The binder covers an arginine-rich surface of S-adenosylmethionine tRNA ribosyltransferase from Burkholderiales, made of helices, neighboring loops and a bit of strand. The structures and outcomes described here are a model's predictions, and none has been checked by experiment.

Target sequence: MTATDSEIEHCIVELLTRRAAASSICPSDAARALGGDGDAWRDLMPAVRKTAARMARQGYIVITQGEATLDPDDIDHGPIRLRRGARFADIPLRRAKTRAPG

Starting design, a 90-residue minibinder: DKKFEKYLLRLAKLVERLEAKAAAVKAADKGGSPKLKKFLKKLKKLAKKRDMAKSFFDQDKIDESVKYANEVRKDLKDVEKLYEEVVASQ

The predicted pose of the binder on its target:
Amino acid sequence: MTATDSEIEHCIVELLTRRAAASSICPSDAARALGGDGDAWRDLMPAVRKTAARMARQGYIVITQGEATLDPDDIDHGPIRLRRGARFADIPLRRAKTRAPG
Amino acid sequence: DKKFEKYLLRLAKLVERLEAKAAAVKAADKGGSPKLKKFLKKLKKLAKKRDMAKSFFDQDKIDESVKYANEVRKDLKDVEKLYEEVVASQ
């Protein structure tokens, strides 16, 4: 199972948008949404973390662990949460949601 | 394990609902109510346990995940009761 950086970003945006502004998700929520019910989502986890780190560097999201805000370049030390960042509304990829024509 | 995964998802939704309720009662607070402070503190601990349960589940450490999930389930009732006390005091 593979997913592009853009598809992962769109998924993170959708999950955070559907929730209250103060809410958070974990990276596996995005991986599972893209990968379905099997174990394929596990293969997506490195890519999801990579996209999340990029989004955090851009200010689109904030990566937290407990009460701490993590450095986007050092996020592989236990459970993390993804939250809306200061620039969440600036994410340009919200328009790229059409995948229906097959 | 699908049964346990659904249980985790249900618990996570209940915690998320409490987090949304916390935002509402914080907005209505007139001056740092002790009941509100206690509710928020307990909710924060509950959310951390929810996160630990999910993390252990994702790592296939099911025994640890179950431990935290059961703590979330138990603590939910206490946190919901504190929420009701906050609402009653406003």

At the start, the binder's helix 1 paired E5 with target R32 and E16 with target R19. Helix 2 ran past target E67, R81, P79 and W41, and the following loop paired D60 with target R42. Each variant was compared with the best design so far, the reference. Substitutions always name binder positions.

Predicted affinity after E16K plus S55L stood below that of the starting design. Binder E16 had formed a salt bridge with target R19, and S55 had rested on target P79. The variant had no reliable pose to inspect. Lysine facing arginine was plausibly repulsive, but the two substitutions could not be judged separately.

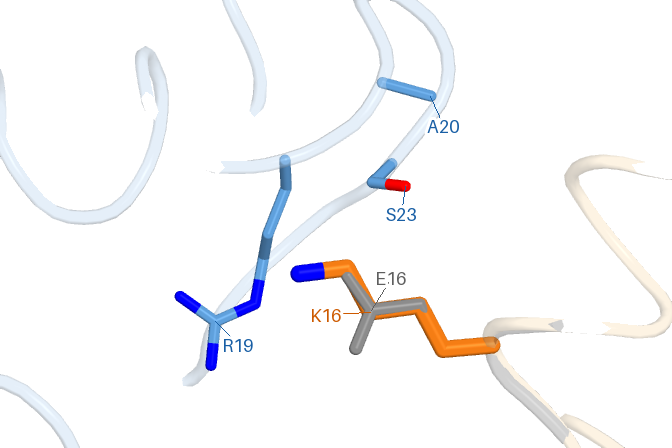
E16K near target R19, A20 and S23, laid onto the earlier pose, with the old side chain gray, the new one orange and target residues blue. Each close-up shows one of several predicted models, with close polar atoms joined by dashes; some don't hold up in repeat predictions, and the text doesn't count them.

Honestly, E16Q alone looked like a step backward in the model, which again could not place the binder confidently. Glutamine keeps roughly the shape of glutamate without its charge, so I inferred that the salt bridge to target R19 helped anchor the binder.

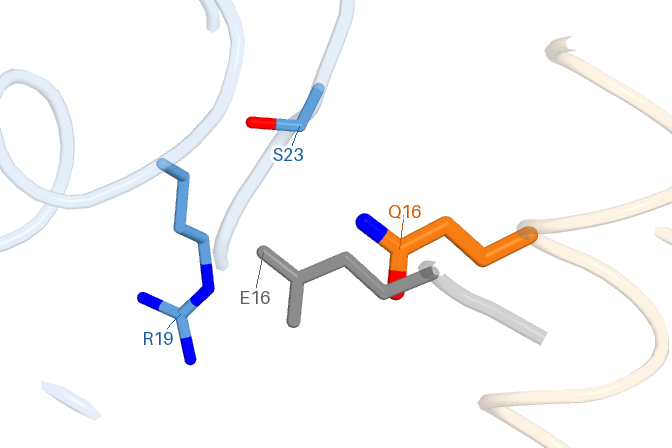
E16Q beside target R19 and S23.

Versus the reference, the variant with E16D and D60L was predicted to be by far the stronger binder, and it became the new reference. The shorter D16 kept the salt bridge to target R19 and also paired with target R81. L60 traded a salt bridge with target R42 for packing against it, which arginine's hydrocarbon stem allows. Binder L9 also settled onto target R32 as binder F57 left it. Neither substitution could claim the gain alone.

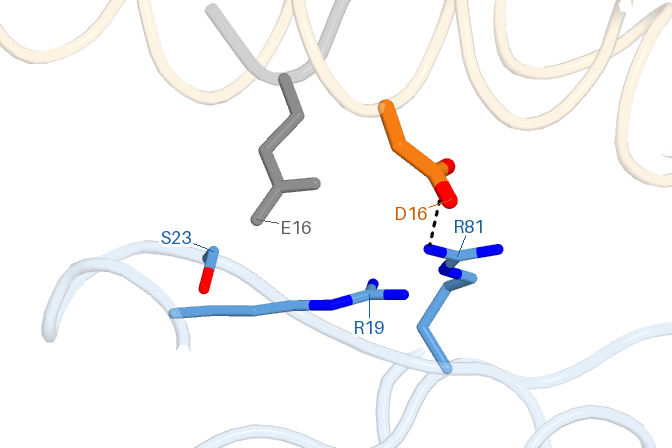
E16D with target R19, S23 and R81.

The M52R variant, set against that reference, was a much weaker binder by prediction. Methionine had packed on target P79, whereas arginine hardly reached it. A proline ring offers a charge nothing to pair with, so losing nonpolar contact was the likely cost.

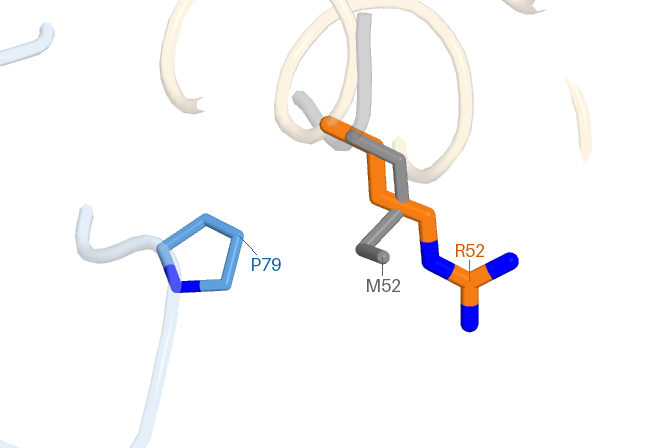
M52R next to target P79.

Here's my read on L60E: a large predicted loss in affinity. Glutamate replaced leucine's packing on target R42 with a salt bridge, but sat near the negative target D39. Binder E5 and L9 also lost their hold on target R32. This suggested that leucine suited the site better than an acid, even with an arginine available to pair with.

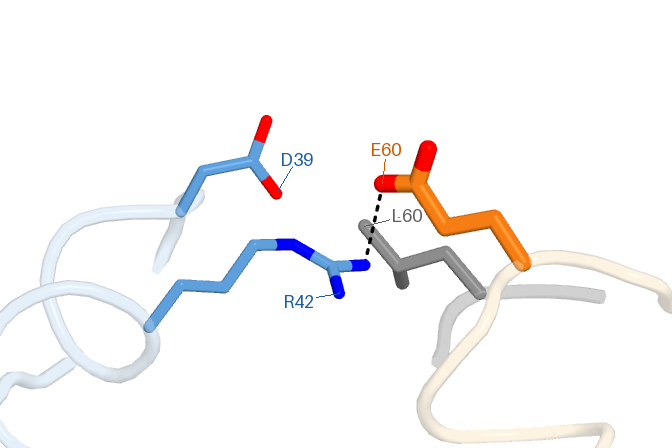
L60E near target D39 and R42, with the old binder laid onto the new pose.

Binding-wise, the S55W variant was greatly improved in the model and took over as the reference. Serine had touched only target P79, while tryptophan covered both G78 and P79. Glycine leaves the backbone exposed and proline stacks well against aromatic rings, so the broad indole probably found a matching surface.

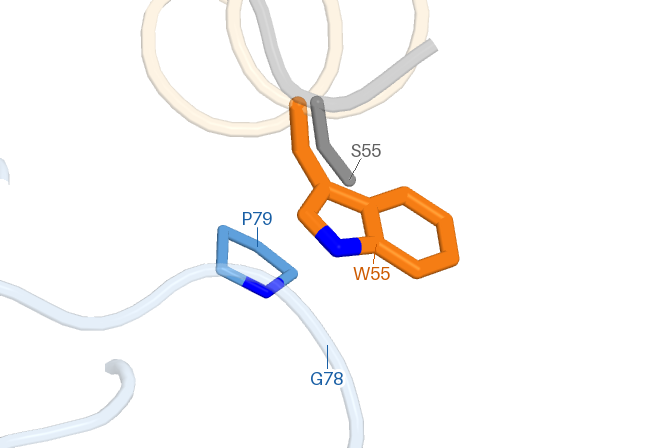
S55W against target G78 and P79.

Expected affinity after K44R stood about level with the reference, so lysine stayed. Arginine preserved the salt bridge to target E67 and added some packing against it, with no evident benefit.

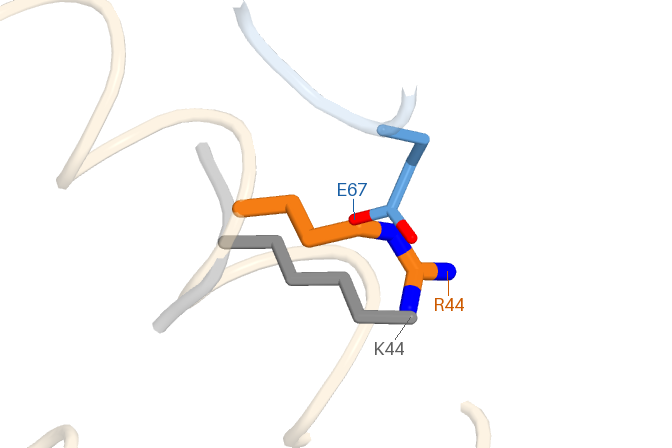
K44R beside target E67.

The D29S mutant looked like a wash in the prediction and was not kept. This binder loop position made no lasting contact with the target as either aspartate or serine, so there was little at the interface to change.

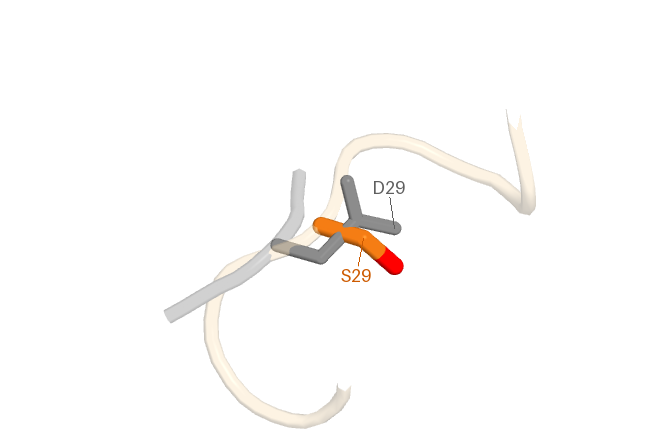
D29S, with no target residue close enough to be drawn.

Versus the reference, A20D was predicted to be the stronger binder, and it was carried forward. The binder's alanine had made no stable contact. Aspartate packed on target R19 and A20, formed a salt bridge with R19, and hydrogen-bonded to target S23 and the backbone of target A20. Binder D16 also gained packing and a backbone hydrogen bond with R19. The short acid apparently fitted a cluster of hydrogen-bond donors in this target loop.

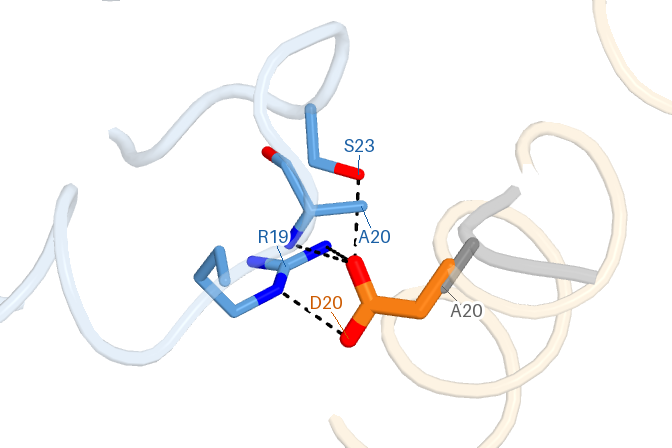
A20D among target R19, A20 and S23.

The K44N variant, set against the updated reference, was modelled as a roughly equivalent binder and was not adopted. Asparagine gave up the salt bridge and only grazed target E67. Since neither keeping nor removing the charge mattered much, that pairing probably contributed little.

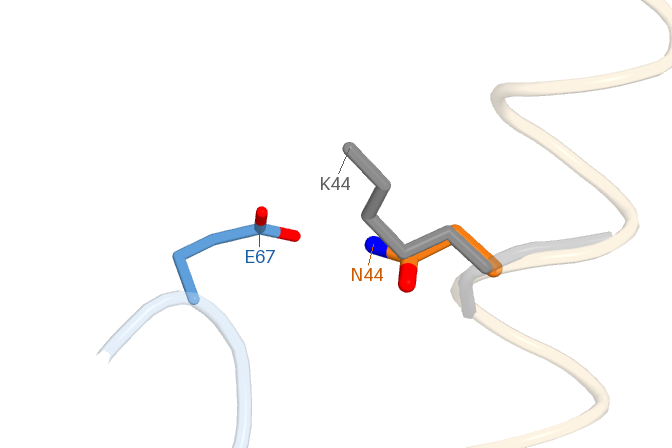
K44N near target E67.

My read on K54R: probably no real difference in predicted affinity, so the reference stood. Arginine kept lysine's packing on target C26 and its salt bridge to target D29. It added a hydrogen bond to target S28 but also came close to the positive target R32 and R81, and these effects may have cancelled.

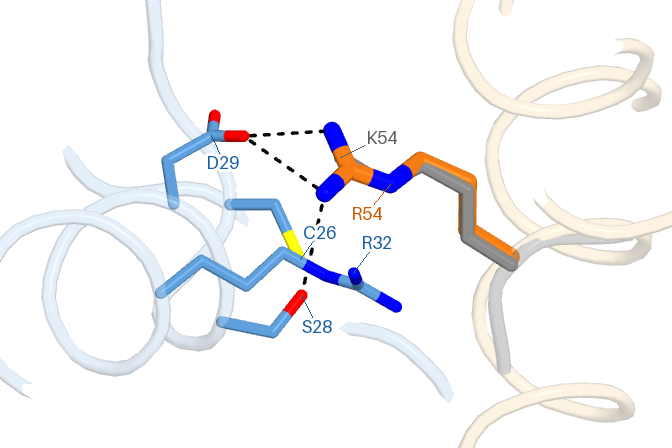
K54R with target C26, S28, D29 and R32.

Binding-wise, D58N was essentially unchanged in the model and was left out. Like aspartate, asparagine packed on target W41 and made a backbone hydrogen bond with target R42. Neither contact requires a negative charge, which could explain the tolerance.

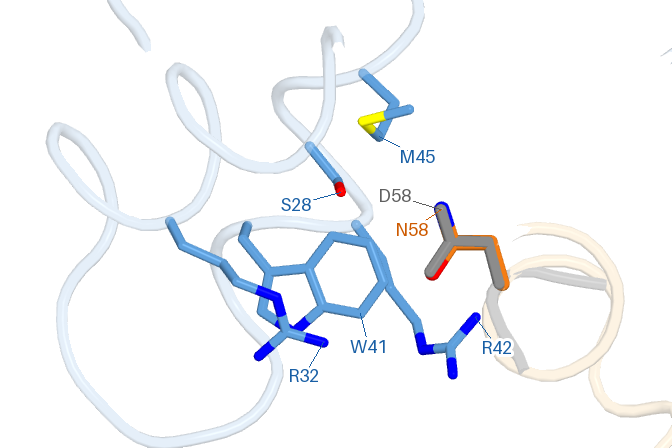
D58N amid target S28, R32, W41, R42 and M45.

Computed affinity after F57L stood roughly level with the reference, and phenylalanine remained. Leucine held the backbone hydrogen bond with target R42 but lost the packing on target W41. Meanwhile binder D58 regained its starting contacts with target S28 and R32, perhaps compensating.

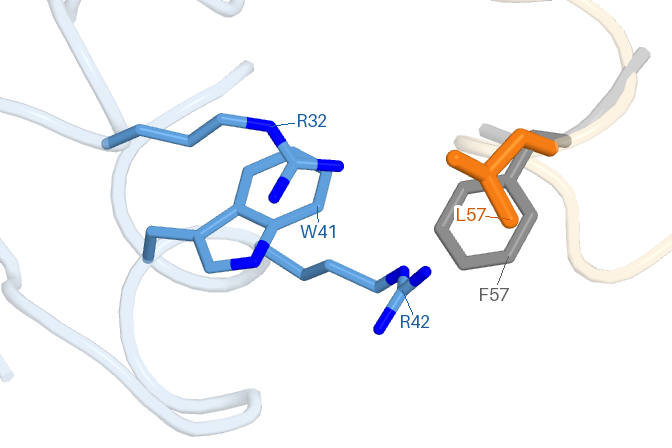
F57L near target R32, W41 and R42.

The double mutant carrying D20E and L60E looked like a step backward in the model. The longer E20 only brushed target R19 and A20, losing aspartate's salt bridge and hydrogen bonds, and binder D16 loosened its grip on R19. E60 lay against target R42, this time without a salt bridge. Because L60E had already fared badly alone, the drop could not be pinned on D20E, although the contacts suggested that the shorter acid fitted better.

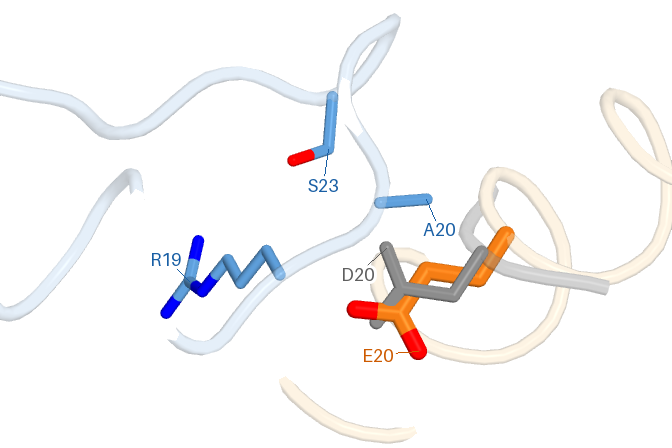
D20E beside target R19, A20 and S23.

Versus the reference, the variant with D16W and K44H was predicted to be a far weaker binder. Tryptophan still packed on target R19 but lost the salt bridges to R19 and target R81, and binder E19 and D20 lost their pairing with R19 too. Histidine made only glancing contact with target E67. Given how tolerant position 44 had been, I suspected D16W, though it was never tried alone.

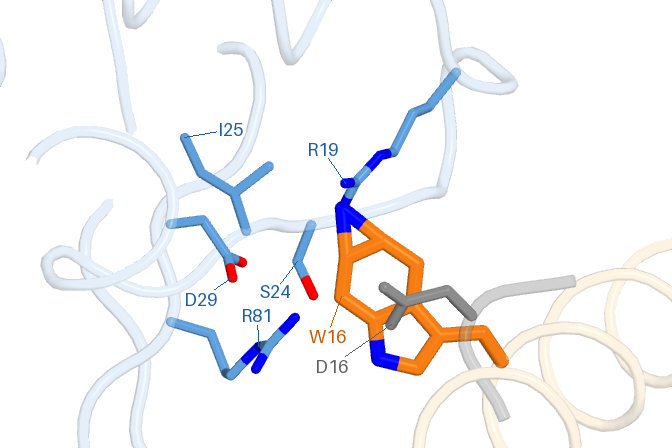
D16W with target R19, S24, I25, D29 and R81.

The D58S variant, set against the reference, was an about equal binder by prediction and was not retained. Even serine maintained the packing on target W41 and the backbone hydrogen bond with target R42. As with asparagine, the main chain's placement seemed to matter more than the side chain.

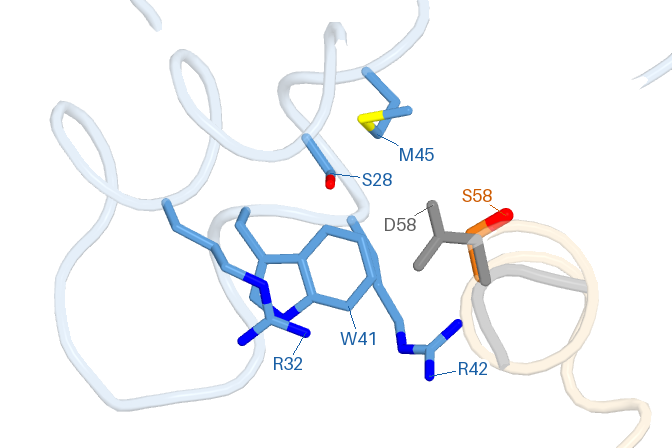
D58S amid target S28, R32, W41, R42 and M45.

The best design overall carried E16D, A20D, S55W and D60L. It had a confidently modelled interface and was predicted to bind far better than the starting design.

Final sequence: DKKFEKYLLRLAKLVDRLEDKAAAVKAADKGGSPKLKKFLKKLKKLAKKRDMAKWFFDQLKIDESVKYANEVRKDLKDVEKLYEEVVASQ

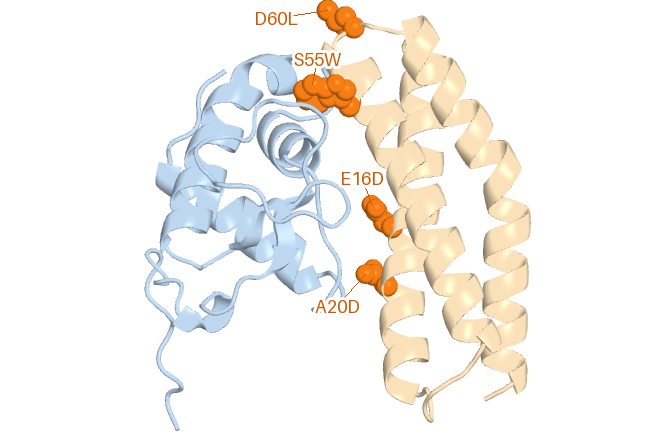
The final complex, with the target pale blue, the binder pale orange and the side chains that differ from the start shown as orange spheres.

For this target, the predictions favor short acids on the binder's helix 1: aspartate at 16 to span target R19 and R81, and aspartate at 20 to engage target R19, S23 and the loop backbone. They also favor nonpolar cover for target G78 and P79, from tryptophan at binder position 55 and methionine at 52, and leucine at 60 against target R42. Binder positions 44, 54, 57 and 58 touched the target but tolerated the substitutions tried, as did the noncontacting position 29.

The predictions argue against removing the negative charge at binder position 16, placing arginine at 52 or glutamate at 60, and, less certainly, lengthening the acid at 20. Despite all the target's arginines, they favor acids selectively: around R19, but not at position 60, where target D39 lies close to R42.